# Side-chain requirements of a nanobody against an ABM domain protein

A lone tryptophan is the only aromatic residue in the site examined here on the ABM domain-containing protein from Novosphingobium. It lies on a strand, and the site also takes in a helix, a short loop and the strand that follows.

Target sequence: MERVTLWGWIDFEGRDAADVVRGGAQFILPTYEERGCVHYVWNADPLKPSRVWVFEEWEDVAALAEHLDGPLYRAMAGYLTEAGMTGAQVDKYKVVAKQPVYDGSGLPQAAFD

Starting nanobody: QVQLQESGGGLVQAGGSLRLSCAASGFAVRDNNMGWYRQAPGKEREFVAAIFTDGFRLYADSVKGRFTISRDNAKNTVYLQMNSLKPEDTAVYYCAAQIISGSRLTIYWGQGTQVTVSS

This is the structural model for those sequences.
């Protein structure tokens, strides 16, 4: 099973994204308890007041599938609908390699080993 | 090409009932999350009810137990049964569809139908 990352945006036109993110906090900590959840992050866009950015990382596709079929995801989808989601684009990516951007000396490196 | 047409609004006495319909074209209601929102004069649009593709239904607290969302996939239509209506339910009601095209989700709105509840 391959590591998967997700990121994208969700718009709530007419709402302050910071308020939406605060109301969504109830889903973040419990999601970290799900098998294979590495990252589960929601942030308000600093330039577009109605936009929330989301980022997720899952150890494998099966972990993501379990999340998407689970009750916590269902509750979160209901919350987004109730909060007034007006658009979204969230893509998933298969990760072929993951390495720190900073090496052991703290220097940034673009190259993969 | 996506179109949503609401109907069934009108004037009704408090305690009465209305059934709203939303006829959809350009997409299948069975394949998309559908919902109802409402907007009273001078207020922000608010969520009322949604039905998800798997049949899960979600309601705003203010309408739970009084309103029921449903769909008829053969008629490509979504309904909102509104019972025990209150003056506070007075608003323009909008049908909404969450449509995915490519990797982007967009919400489409109908033009709205007026519901007026007199005391």

All structures and changes in binding are computational predictions, and none has been checked by experiment. Residues are numbered sequentially along each chain, without an antibody numbering scheme.

In the starting design, CDR2 faces the target helix: binder F52, F56 and L58 rest against target A77, R74 and G78 respectively, and binder D54 forms a salt bridge with R74. Framework Y37 and F47 meet the helix around target T81, while CDR3 follows the target strand from T86 to Q89. Each variant is made from, and compared with, the best design so far, called the working design.

## Q to Y at position 98

Mutating Q to Y at position 98, in CDR3, is expected to reduce affinity. The glutamine hydrogen-bonds to target T81. The variant cannot be placed reliably, but a rigid ring plausibly fails to reproduce that bond.

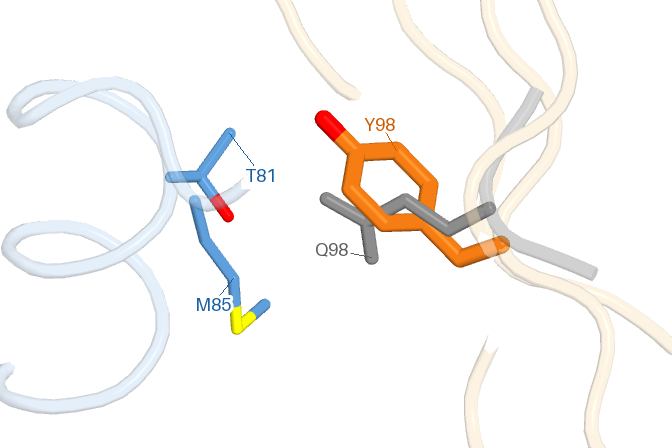
Q to Y at position 98 beside target T81 and M85, with the old side chain gray, the new one orange and target residues blue. Throughout, dashed lines are the polar contacts of just the one model drawn; the text follows the consensus of the predictions, so the two can differ.

## R to S at position 104

With R to S at position 104, the nanobody is predicted to bind more weakly. This CDR3 arginine lies against the target's tryptophan, W9, and hydrogen-bonds to Q89. Serine is probably too short to do both, although its placement is uncertain.

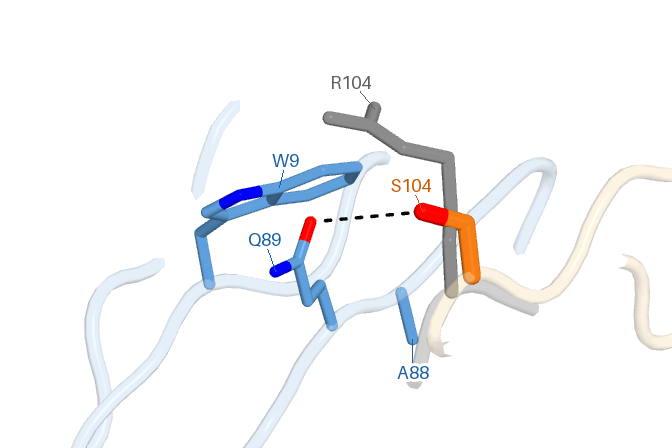
R to S at position 104, with target W9, A88 and Q89.

## L to S at position 105

The variant carrying L to S at position 105 is predicted to bind worse. Leucine contacts target M85, G87 and A88, and its backbone pairs with that of A88. No dependable structure emerges, so lost nonpolar packing is an inferred cause.

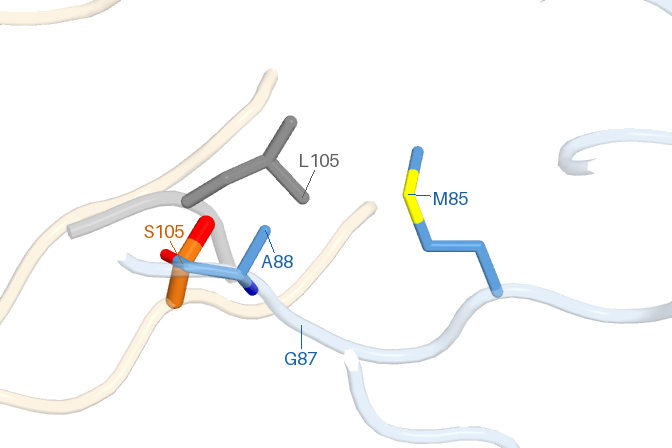
L to S at position 105, with target M85, G87 and A88.

## I to H at position 107

Weaker binding is predicted for I to H at position 107. Isoleucine sits against target T86, and their backbones share a hydrogen bond. Histidine's contacts are unresolved, but a polar ring may suit this strand pairing less well than an aliphatic group.

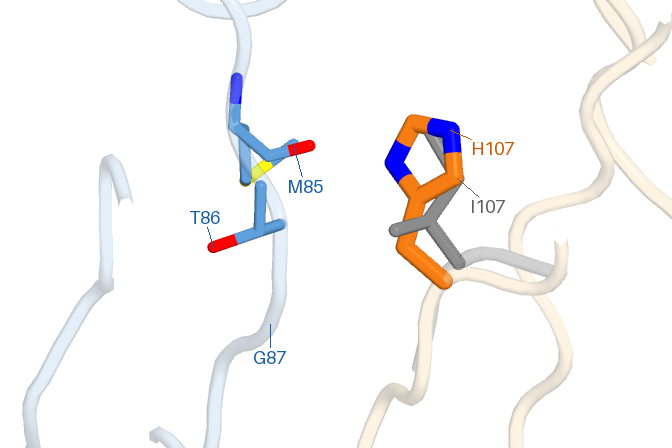
I to H at position 107, with target M85, T86 and G87.

## L to S at position 58 and S to Q at position 103

Together, L to S at position 58 and S to Q at position 103 are expected to reduce affinity. Beforehand, the leucine covers target G78 and the serine hydrogen-bonds to target Q89. The new arrangement is uncertain, and either mutation could be responsible.

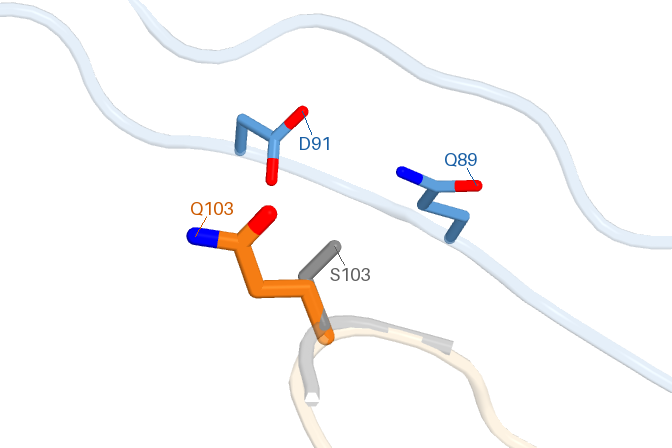
S to Q at position 103, with target Q89 and D91.

## F to W at position 56

With F to W at position 56, the nanobody is predicted to bind far more tightly. Phenylalanine touches target R74, whereas tryptophan keeps that contact and extends to G78. Glycine leaves the helix surface open, and the larger ring probably helps by covering it. Binder L105 loses its contact with target G87. This variant becomes the working design.

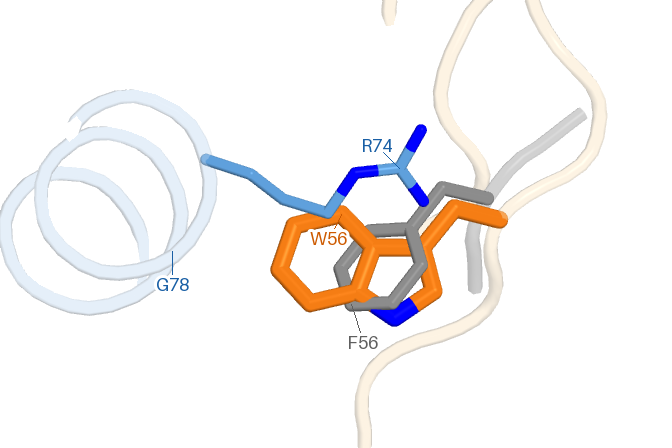
F to W at position 56, with target R74 and G78.

## W to E at position 56

Changing W to E at position 56 is expected to reduce affinity sharply. Glutamate could in principle pair with target R74, but no trustworthy pose supports this. The result suggests that a complementary charge cannot replace a broad ring across R74 and G78.

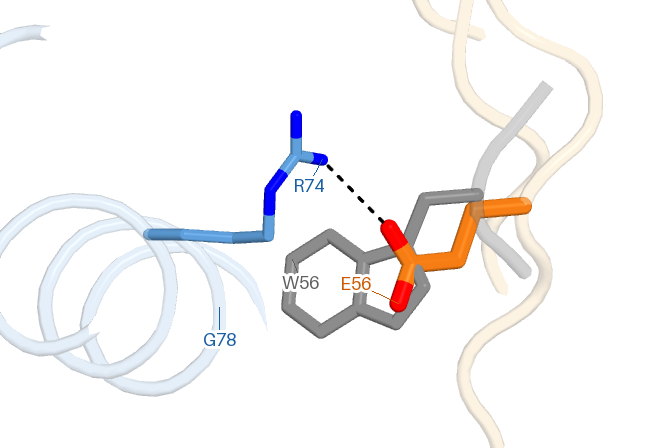
W to E at position 56, with target R74 and G78.

## L to T at position 58

The variant with L to T at position 58 is predicted to bind much worse. In the working design, leucine lies against target G78 and E82. Threonine cannot be located with confidence; being shorter and more polar, it presumably covers this patch poorly.

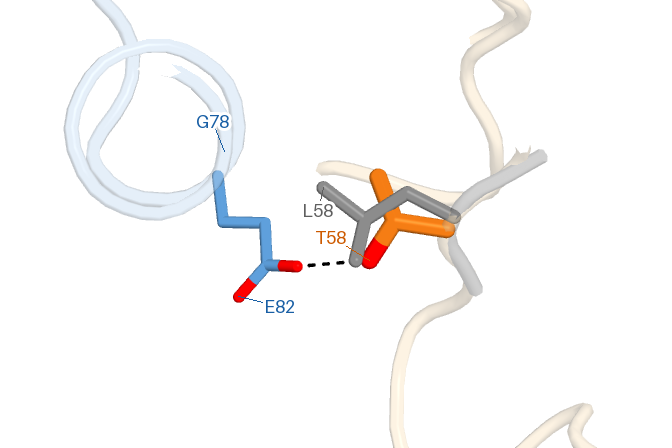
L to T at position 58, with target G78 and E82.

## D to Y at position 54 and S to M at position 103

Far weaker binding is predicted when D to Y at position 54 accompanies S to M at position 103. Tyrosine lacks the charge for the salt bridge to target R74, and methionine lacks the hydroxyl of the serine that bonds to target Q89. The structure is uncertain, and the two effects cannot be separated.

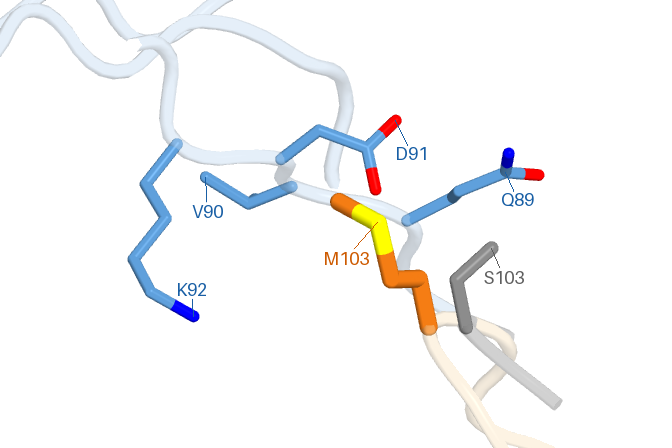
S to M at position 103, laid onto the earlier design's pose, with target Q89, V90, D91 and K92.

## L to R at position 58 and Q to V at position 98

Combining L to R at position 58 with Q to V at position 98 is expected to reduce affinity greatly. Arginine brings a charge where leucine meets target G78 and E82, and valine cannot make glutamine's hydrogen bond to target T81. Either change may matter, and no reliable model distinguishes them.

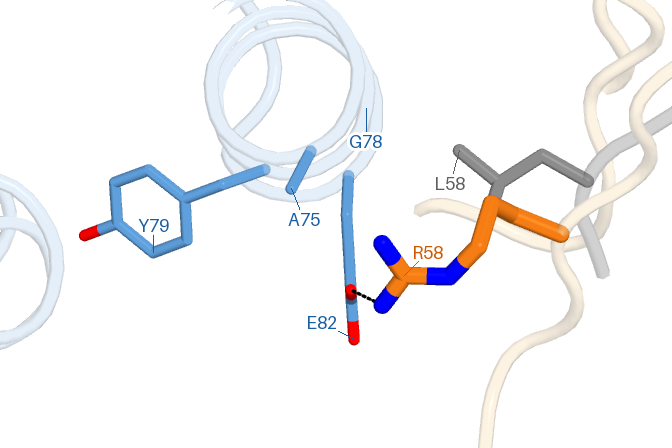
L to R at position 58, with target A75, G78, Y79 and E82.

## L to I at position 105

Mutating L to I at position 105 is expected to enhance affinity. Both isomers touch target M85 and A88 and bond to the A88 backbone, so local contacts do not explain the gain. Nearby, binder S103 trades its bond to target Q89 for bonds to D91 and the V90 backbone, while binder I107 loses its backbone bond to target T86. Isoleucine's β-branching, which favors extended backbones, may contribute. The mutation joins W56 in the working design.

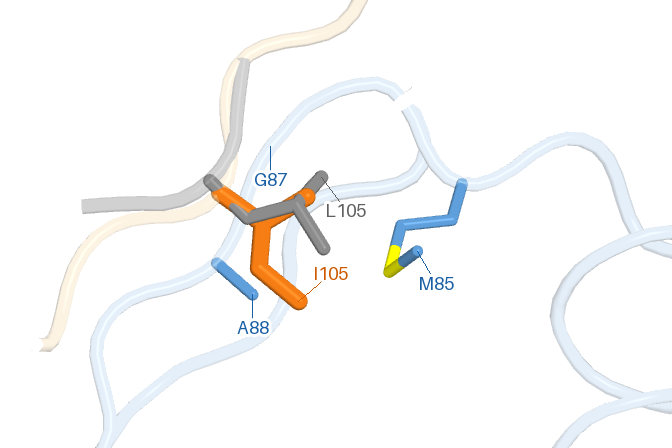
L to I at position 105, with target M85, G87 and A88.

## R to Y at position 104

With R to Y at position 104, the design is predicted to bind worse. Tyrosine preserves the packing against target W9 and Q89 but drops arginine's hydrogen bond to Q89, suggesting that packing alone is insufficient. Binder S103 and I107 also revert to their earlier hydrogen bonds, and I105 loses touch with target M85.

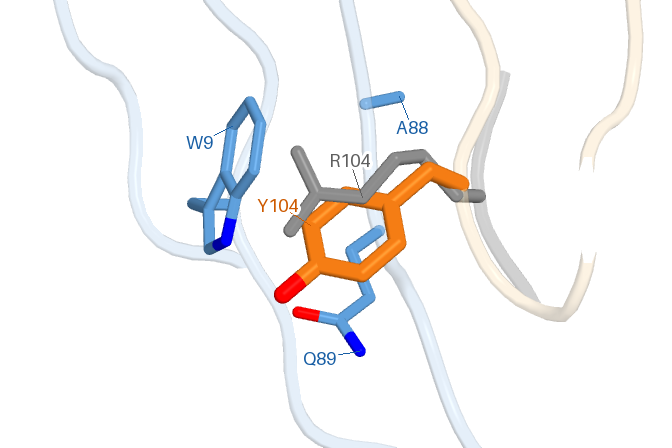
R to Y at position 104, with target W9, A88 and Q89.

## S to V at position 103

A large loss of affinity is expected from S to V at position 103. Serine bonds to target D91 and, through its backbone, to V90. Valine's position is unclear, but it has no hydroxyl and its branch may crowd the strand.

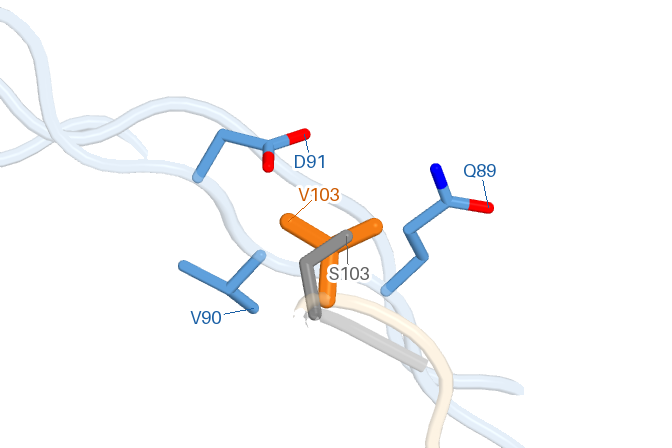
S to V at position 103, laid onto the earlier design's pose, with target Q89, V90 and D91.

## S to L at position 103

The variant with S to L at position 103 is predicted to bind far more weakly. It yields no credible pose either. Since leucine and valine differ in shape yet fare alike, the surface at target V90 and D91 seems to favor a small, polar partner.

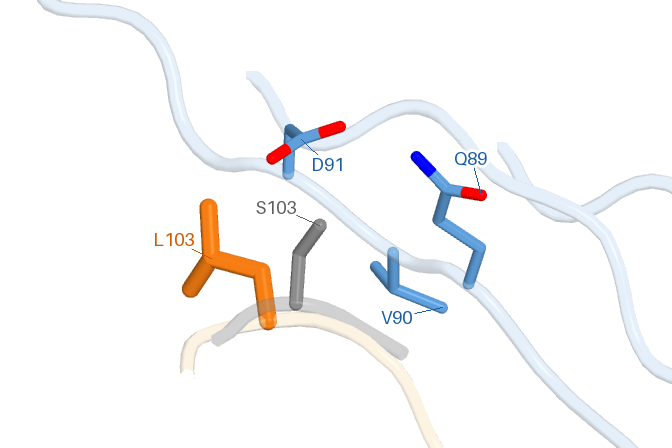
S to L at position 103, laid onto the earlier design's pose, with target Q89, V90 and D91.

## D to P at position 54

Much worse binding is predicted for D to P at position 54. Proline cannot keep the salt bridge to target R74 and may also distort CDR2. Without a dependable structure, both explanations remain open.

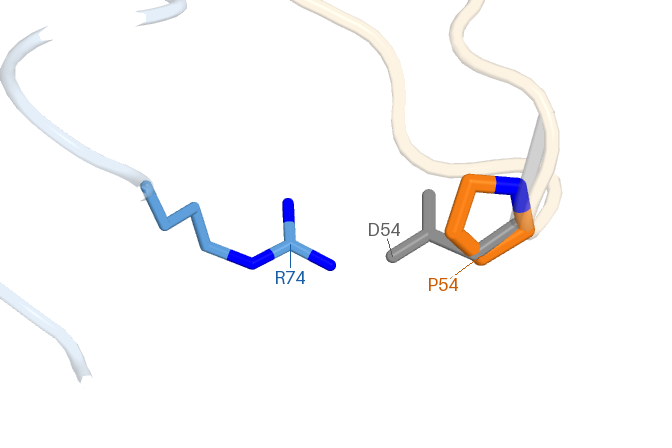
D to P at position 54, laid onto the earlier design's pose, with target R74.

## L to I at position 58 and I to V at position 107

With L to I at position 58 and I to V at position 107, the nanobody is predicted to bind better. Binder I58 keeps target G78 and E82 and adds T81. Binder V107 gives up target M85 but stays against T86 and restores the backbone bond there. Elsewhere, binder S103 regains its bond to target Q89 and loses that to V90, and binder I105 leaves target M85. Neither mutation can be credited alone, and both enter the working design.

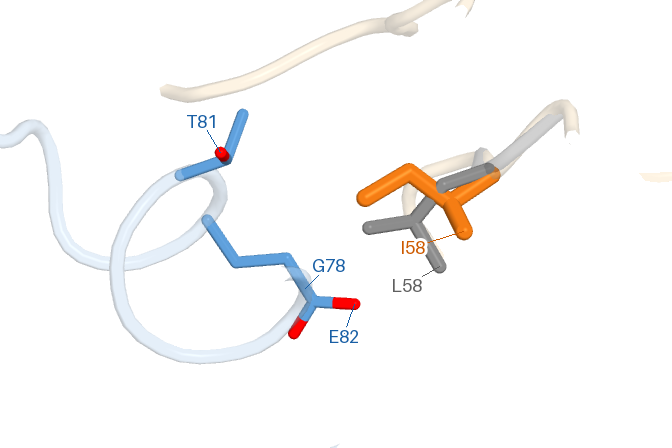
L to I at position 58, with target G78, T81 and E82.

## I to H at position 58 and V to W at position 107

Pairing I to H at position 58 with V to W at position 107 is expected to reduce affinity severely. Histidine hydrogen-bonds to target E82 and the G78 backbone but no longer touches T81. Tryptophan leaves target T86 to rest on G84 and bond to the M85 backbone. Binder Q98 loses target T81 and M85, and binder S103 its bond to Q89, although binder I105 gains packing. The new contacts apparently fail to make up for those displaced.

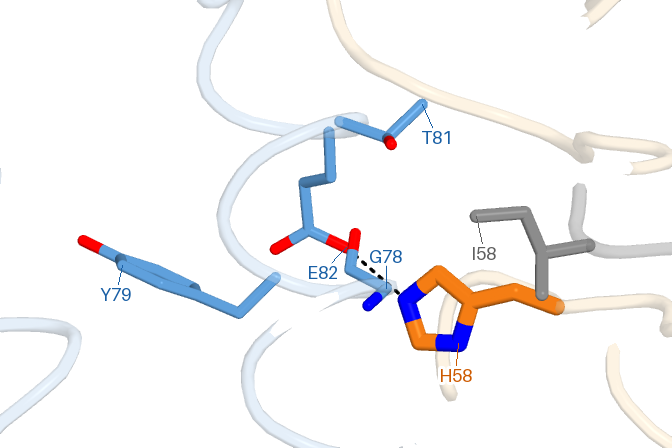
I to H at position 58, with target G78, Y79, T81 and E82.

## W to K at position 56

After mutation of W to K at position 56, the design is predicted to bind far worse. Where tryptophan spans target R74 and G78, lysine only grazes R74. Charge repulsion may contribute, but glutamate also fares badly, so loss of the ring is the likelier shared cause.

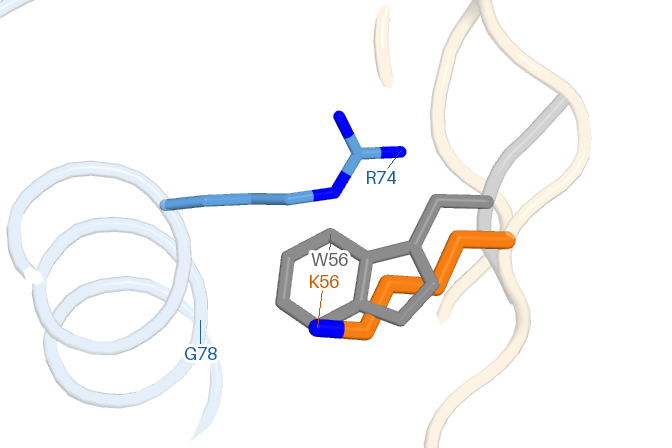
W to K at position 56, with target R74 and G78.

## The final design and the preferences of the site

The best design carries F to W at position 56, L to I at positions 58 and 105, and I to V at position 107. It is predicted to bind far more tightly than the start, and its interface is modelled with confidence.

Final nanobody: QVQLQESGGGLVQAGGSLRLSCAASGFAVRDNNMGWYRQAPGKEREFVAAIFTDGWRIYADSVKGRFTISRDNAKNTVYLQMNSLKPEDTAVYYCAAQIISGSRITVYWGQGTQVTVSS

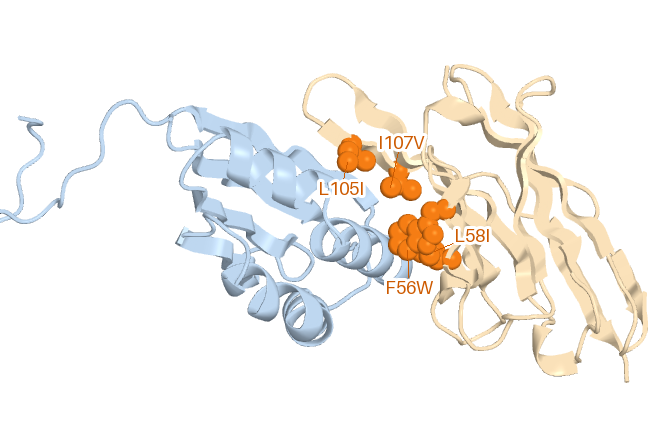
The final complex, with the target pale blue, the binder pale orange and side chains that differ from the start as orange spheres.

Along the target helix, the predictions favor a broad aromatic ring at binder position 56, over R74 and G78, and an aliphatic residue such as isoleucine at position 58. They also favor keeping binder D54 for its salt bridge to target R74 and binder Q98 for its hydrogen bond to target T81. Binder Y37, F47 and F52 complete this face but are not varied.

Along the target strand, they favor serine at binder position 103, arginine at 104 against target W9 and Q89, and compact β-branched residues at 105 and 107, whose backbones pair with target A88 and T86. They disfavor either charge at position 56, proline at 54, larger nonpolar residues at 103, polar replacements at 58 or 105, and rings at 98, 104 or 107.